Side-chain replacements in a minibinder against a Pseudomonas DJ-1/PfpI protein

The target was a DJ-1/PfpI domain-containing protein from Pseudomonas.

Target sequence: MSRIAAVSTTTSLLPKDMLDIVSFWRQAGHETCMFLCDDQAPLAHIDPVEFDALVVLGSSDTLCPLGYNESLWNSVQGFDAIKKTVAGIGTGALVLAHAGLLVGKRATCNPTPAVIADLKLHGALYSNESPVVAGWIVTATRGGTHSFAEAVLDNLAAAKAPRFHLQGATQ

Starting binder sequence: SNLTTEEKIAKLKELIDAPDDVVEEMKEFPDDFLQFMLDELDKMSDEEIERVREQGAMRFIFIAAHKMVNSQ

Folding the sequences together gives this model.
Amino acid sequence: MSRIAAVSTTTSLLPKDMLDIVSFWRQAGHETCMFLCDDQAPLAHIDPVEFDALVVLGSSDTLCPLGYNESLWNSVQGFDAIKKTVAGIGTGALVLAHAGLLVGKRATCNPTPAVIADLKLHGALYSNESPVVAGWIVTATRGGTHSFAEAVLDNLAAAKAPRFHLQGATQ
Amino acid sequence: SNLTTEEKIAKLKELIDAPDDVVEEMKEFPDDFLQFMLDELDKMSDEEIERVREQGAMRFIFIAAHKMVNSQ
Repeated sequence: MSRIAAVSTTTSLLPKDMLDIVSFWRQAGHETCMFLCDDQAPLAHIDPVEFDALVVLGSSDTLCPLGYNESLWNSVQGFDAIKKTVAGIGTGALVLAHAGLLVGKRATCNPTPAVIADLKLHGALYSNESPVVAGWIVTATRGGTHSFAEAVLDNLAAAKAPRFHLQGATQ
Repeated sequence: SNLTTEEKIAKLKELIDAPDDVVEEMKEFPDDFLQFMLDELDKMSDEEIERVREQGAMRFIFIAAHKMVNSQ
């Protein structure tokens, strides 16, 4: 059982898709806590010690306010630093990119020219596949809600597996 | 309850002043979420409902979805 922190704004993923994702994770036996990020209330720091995954639910809007939230950047950087699952769907992938997590990594996002260009500007290797897994980082298009939710769980399961030392793969 | 899903959507449209595109999205919502929103609005004064209308229907819906998720 894992504890998943999910961050959204009032212009984020459609409420139906959010409810479906949370229901899927909870049916698999995981706790899910929702954090609202809007201009009326500061986002609380999400501690990577308290949660096993941080998931950024994006909006349909290009370059959404979540992409420029310093508290959210610090939170996703915290999960990245200790290699815990961190994920972004749709423009939520831009939050990861803006925070520096996607430099040199395969990633995806909503397939509009402005969003793709912004992802690439921040160093990501854009892929039109969804979901895209790069180690502990999961990105997806907005339309890939179910497969994204599955990829997050698969990533969490892989994080709990016994660690193996790699020999010769990168050496 | 005794309201159909479509009757719940019609009541929500009136209470939160939902534009047509938001009403179309509500057709995709689970019935228990529609009921949760109605229950939340029943707790509100007329003044609170007017503030909901001023801030926008989609904002209310999204906050209600967060409340429902976090209450479970």

All structures were computed rather than measured, as was the verdict on whether each replacement strengthened, weakened or maintained binding.

In the first round, the binder replacements R59L/H66F/Q72Y were predicted to be tolerated, ranking about level with the starting design. R59 gave up a salt bridge to target D38, and leucine rested on target T10. F66 lost histidine's contacts with target S8 and M18 but lay along target M34, F35 and L36, while Y72 leaned on target R26 instead of hydrogen-bonding to it. New packing may have offset the lost polar bonds. The starting design remained the baseline.

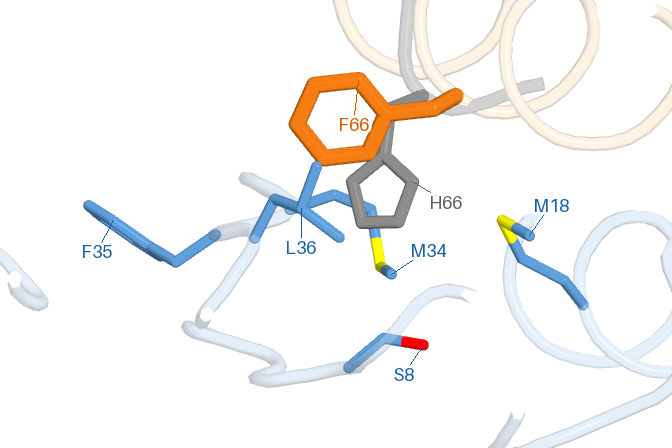
Binder H66F, with the old side chain in gray, the new one in orange, and target S8, M18, M34, F35 and L36 in blue. In every panel, a dashed line is a polar contact in that particular model; some don't hold up in repeat predictions, and the text doesn't count them.

M58V/H66M/N70L came out behind in the prediction. In the baseline, binder M58 touched target P15, while H66 and N70 hydrogen-bonded to target S8 and the M34 backbone, respectively. The new side chains could not make those bonds, but the variant had no reliable bound structure to confirm that explanation.

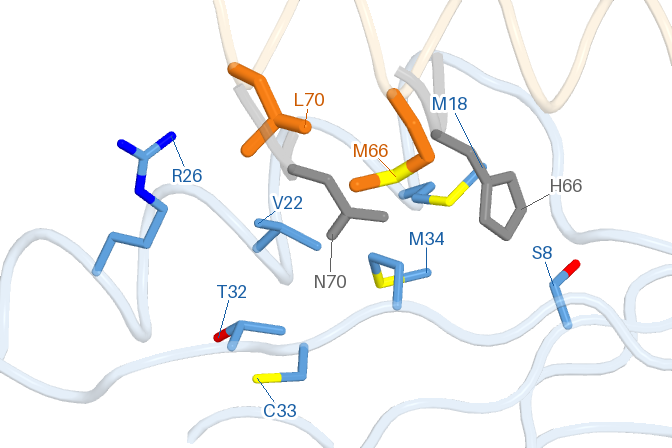
Binder H66M and N70L, with target S8, M18, C33 and M34.

E28Y/V69W was also a poorer predicted binder. E28 had lain against target K16, and V69 against target V22 and M34. Both replacements added aromatic bulk, which may have been hard to accommodate, although the model could not place this binder with any certainty.

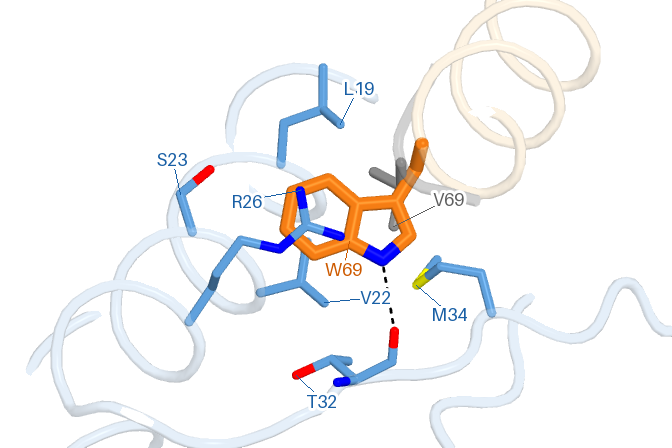
Binder V69W, with target L19, V22, R26 and M34.

The predicted effect of H66V/V69A/N70L was negative. All three original residues had touched M34, on a target strand. The replacements removed two hydrogen-bonding side chains and shrank the valine between them. With no dependable complex to inspect, their separate costs remained unknown.

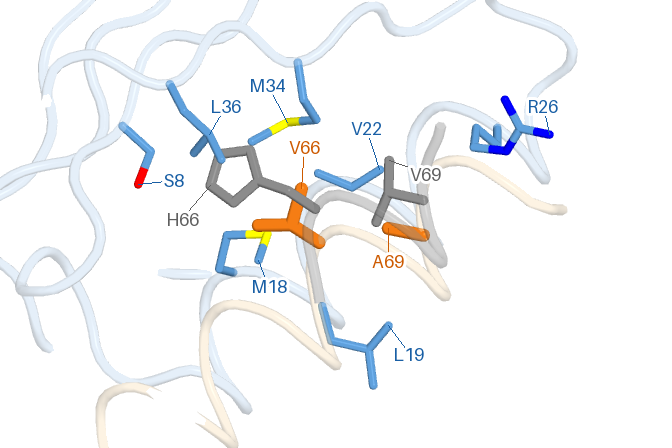
Binder H66V and V69A, near target M18, V22, M34 and L36.

H66Q/V69W/Q72E was less likely to bind, by the model. It altered the histidine that bonded to target S8, the valine beside target V22 and the glutamine that bonded to target R26. Glutamate could in principle have paired with that arginine, but no trustworthy arrangement emerged. The baseline was still the starting design.

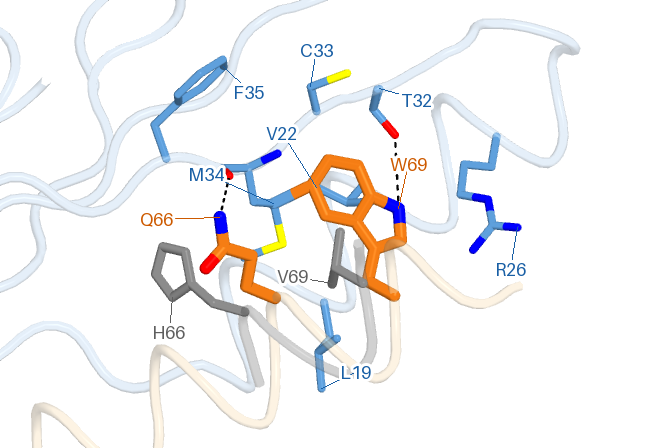
Binder V69W and H66Q, with target V22, R26, M34 and F35.

F62Y/A65V came out far ahead in the prediction. Tyrosine kept the ring's contacts with target T10, P15 and M18 and added hydrogen bonds to the backbone of target S12 and L13. Loops often leave backbone groups free to pair with a hydroxyl in this way. A65 had only grazed target P15, M18 and L19, whereas the larger valine settled against all three and reached target M34. Polar anchoring and better hydrophobic filling were both plausible causes, and the round did not separate them. Both replacements entered the baseline.

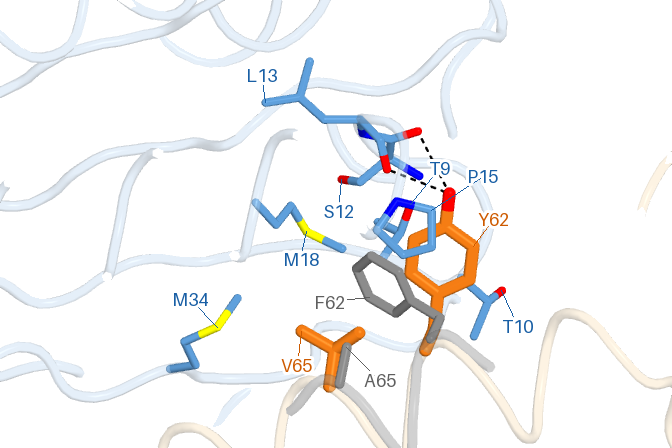
Binder F62Y and A65V, with target T10, S12, L13, P15, M18 and M34.

On this new baseline, R59Y was predicted to be neutral and was not kept. The salt bridge to target D38 gave way to contact with target T10 and a hydrogen bond to target Q40. As in the first round, the charge pair seemed dispensable when other contacts took its place.

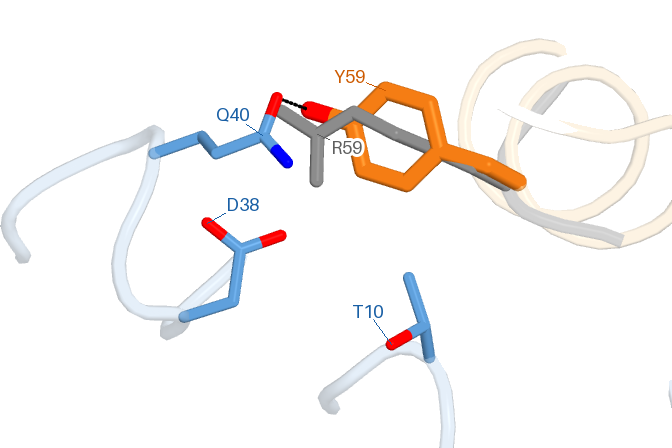
Binder R59Y, beside target T10, D38 and Q40.

Y62D was predicted to be damaging. Aspartate retained only the contact with target T10, losing target P15 and M18 and the hydrogen bonds to the loop backbone. Polarity alone was apparently insufficient: the ring probably served both to cover hydrophobic surface and to carry the hydroxyl within reach of the loop.

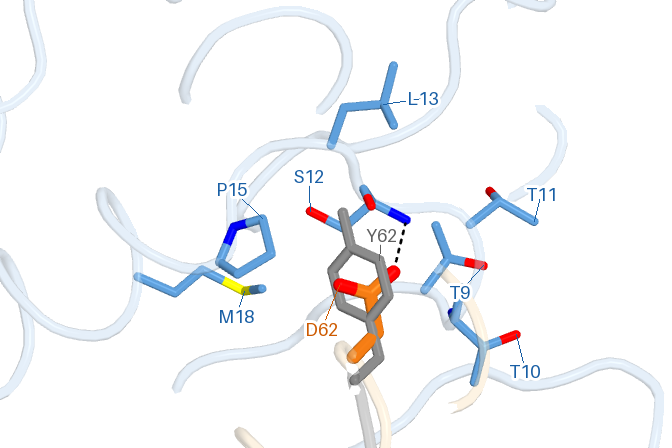
Binder Y62D, with target T10, S12, L13, P15 and M18.

I61V/N70Y was a far poorer predicted binder. I61 had rested on target P15, and N70 had hydrogen-bonded to the backbone of target M34. Shortening the first and putting a large ring at the second could have disturbed both sites, but the modelled complex was too uncertain to tell.

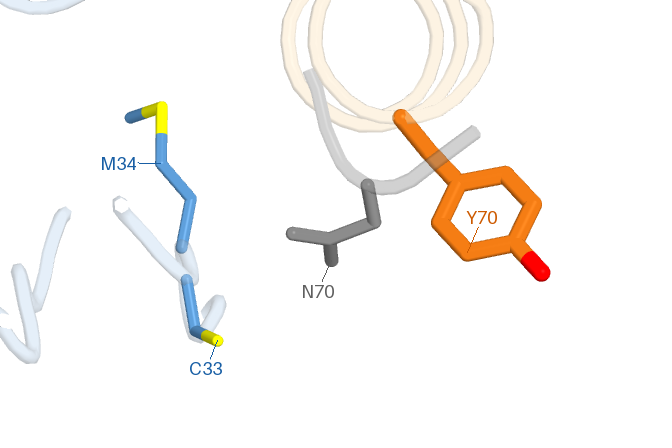
Binder N70Y, next to target C33 and M34.

F29L was predicted to be advantageous. In the baseline, this binder loop residue touched only target P15, while leucine reached both P15 and K16. A branched aliphatic side chain may have fitted that part of the target helix better than a flat ring. L29 was carried forward with Y62 and V65.

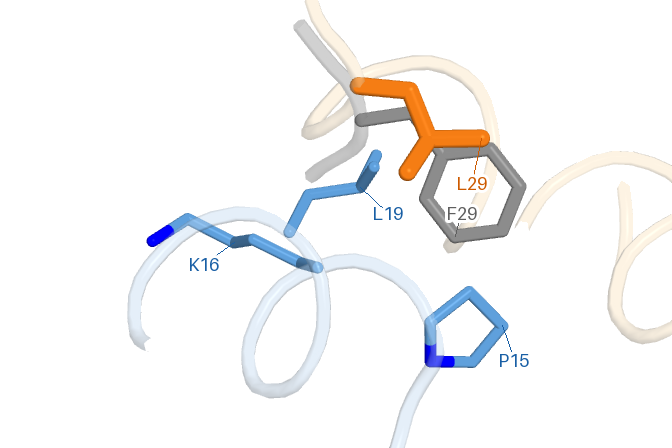
Binder F29L, with target P15, K16 and L19.

F33V had a negative predicted effect. Valine still met target L19, as phenylalanine had, but binder P30 lost its contact with that leucine and binder V65 parted from target P15. The large ring therefore seemed to help hold its neighbours against the target, beyond making a contact of its own.

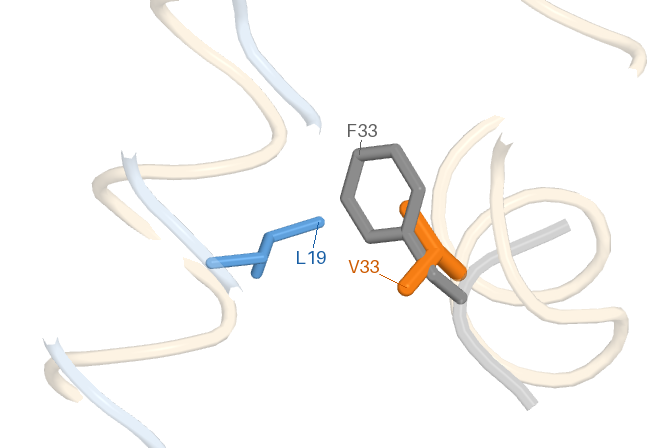
Binder F33V, beside target L19.

L29Q/H66V/N70F fell far behind in the prediction. Q29 kept the contacts with target P15 and K16 and even added a hydrogen bond to the K16 backbone. However, V66 lost target S8, F35 and L36, keeping only M34, and F70 made no lasting contact where asparagine had bonded to the target strand. Binder E28, P30 and M58 also lost contacts. A loosened hold on the strand was a likely cause, though no single replacement could be blamed.

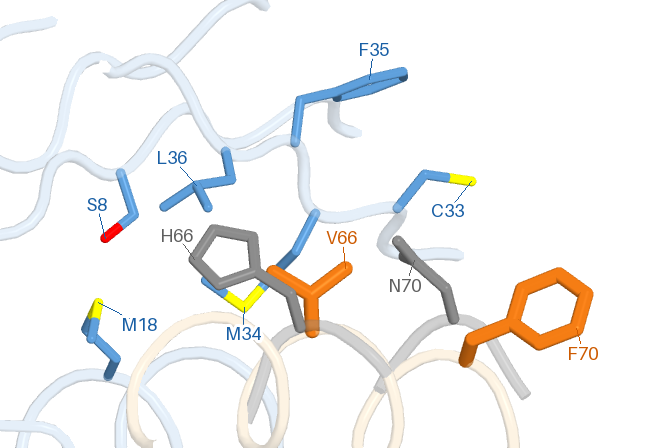
Binder H66V and N70F, with target S8, M34, F35 and L36.

E28W/F33V was predicted to be strongly damaging. Tryptophan lay on target K16, as glutamate had, while V33 scarcely reached target L19. Binder L29, P30 and V65 each lost contact with part of the target helix, although new contacts formed with target L36 and Q40. Since F33V alone had cost less, tryptophan probably added to the harm, perhaps through its bulk or by removing a negative charge near the lysine.

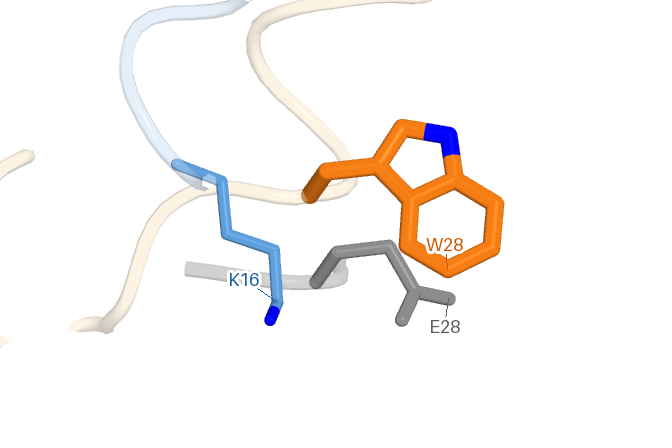
Binder E28W, next to target K16.

E28W/L29T/R59L was much less likely to bind, by the model. It changed two residues that had touched target K16 and removed the arginine paired with target D38. No credible bound structure was available to explain the result. R59L had been tolerated in another combination, which cast some suspicion on the replacements at 28 and 29.

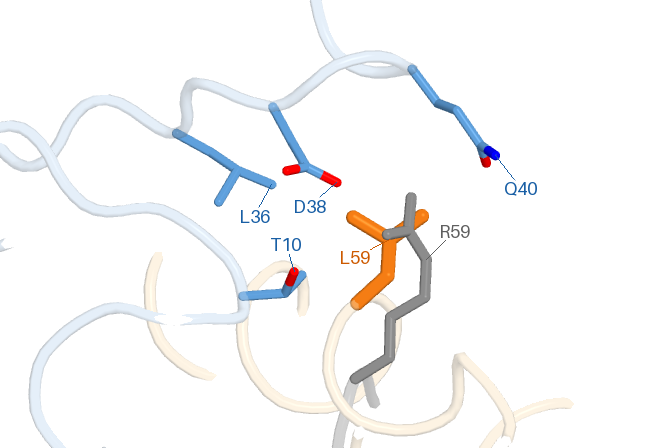
Binder R59L, with target T10, L36, D38 and Q40.

The predicted effect of E25Q/E48Q/M68F was positive. M68 had only brushed target L19 in the baseline, and phenylalanine now sat against it. Q25 stayed at the fringe, near target L14 and P15, and position 48 had no stable contact before or after. Hydrogen bonds also appeared from binder R59 to target Q40 and from binder H66 to the target M34 backbone. Better coverage of L19 was a reasonable explanation, but removing two negative charges might also have mattered. All three replacements joined the baseline.

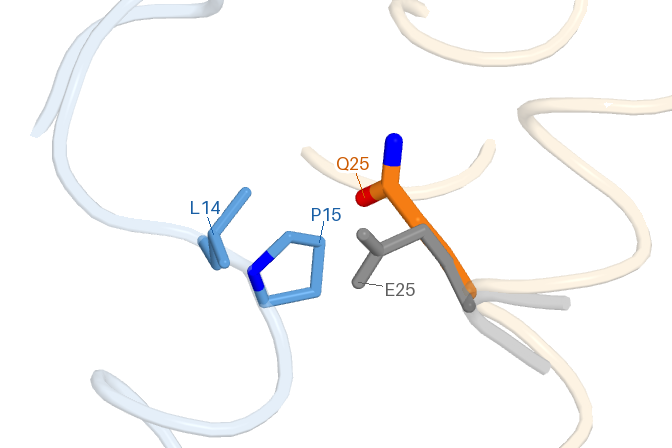
Binder E25Q, near target L14 and P15.

I49L was predicted to be tolerated. Neither isomer made a persistent contact with the target, consistent with the unchanged ranking. The hydrogen bond from binder R59 to target Q40 disappeared, suggesting that it contributed little. The baseline kept I49.

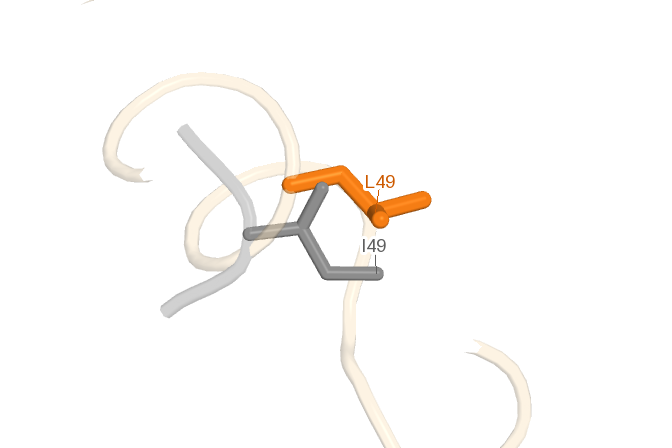
Binder I49L, with no target residue close enough to be drawn.

F33I/H66I was a poorer predicted binder. I33 still touched target L19, but binder P30 lost that contact and binder V65 lost target P15 and M18, echoing F33V. I66 kept target M34 and L36 while giving up F35 and the hydrogen bond to the strand. Hydrophobic character alone seemed an incomplete substitute for these rings, though their effects were not separated.

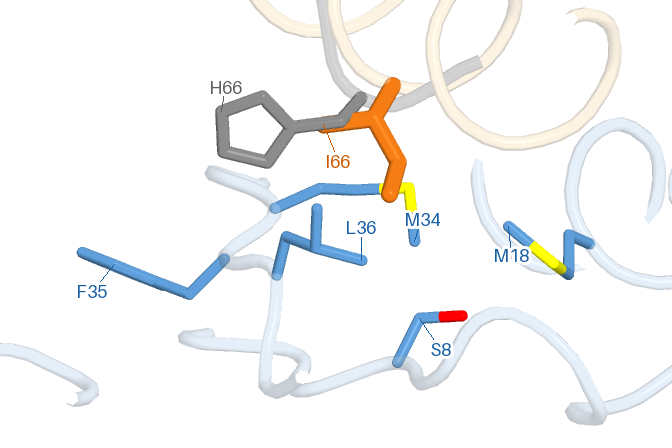
Binder H66I, with target S8, M18, M34, F35 and L36.

R59V/V69W came out far behind in the prediction. V59 lost the bonds to target D38 and Q40 and, unlike leucine or tyrosine earlier, found nothing in exchange. W69 kept valine's contacts and added target M18, W25 and T32, including a hydrogen bond to T32. Those gains did not explain the decline, which may have reflected the disengaged position 59 or the strain of fitting tryptophan. More contacts did not necessarily mean better predicted binding.

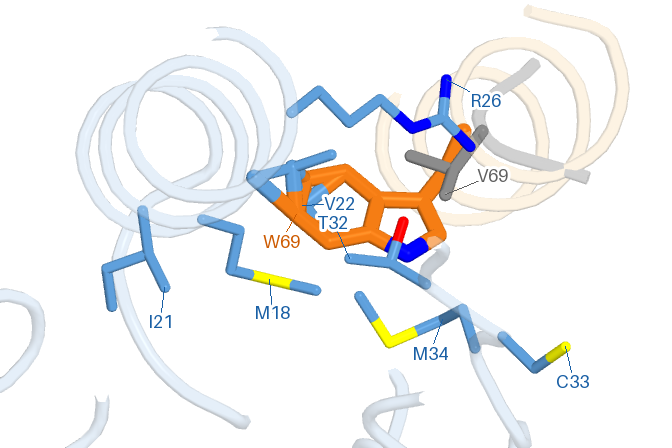
Binder V69W, with target M18, V22, R26, T32 and M34.

The best design overall carried E25Q/F29L/E48Q/F62Y/A65V/M68F. It was a far better predicted binder than the starting design, and its interface was modelled with confidence.

Final binder sequence: SNLTTEEKIAKLKELIDAPDDVVEQMKELPDDFLQFMLDELDKMSDEQIERVREQGAMRFIYIAVHKFVNSQ

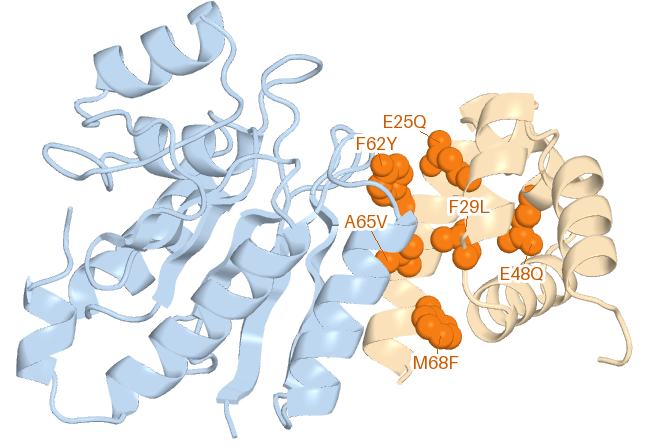
The final complex, with the target in pale blue, the binder in pale orange and side chains that differ from the start as orange spheres.

The predictions favored close hydrophobic coverage of target P15, M18 and L19, supplied by binder L29, P30, F33, M58, I61, Y62, V65 and F68. Single replacements supported leucine at 29 and large rings at 33 and 62, whereas V65 and F68 were supported only in combination. Around this patch, the favored design bonded to the target backbone, through binder Y62 at the S12 and L13 loop and binder H66 and N70 at M34. It also kept binder E28 beside target K16 and a compact V69 against target V22 and M34. Position 59 accepted tyrosine as well as arginine.

The predictions argued against smaller side chains at binder position 33 and aspartate at 62. Tryptophan at 28 or 69, aliphatic residues at 66 and hydrophobic residues at 70 also appeared only in poorer predicted binders, although always alongside other replacements.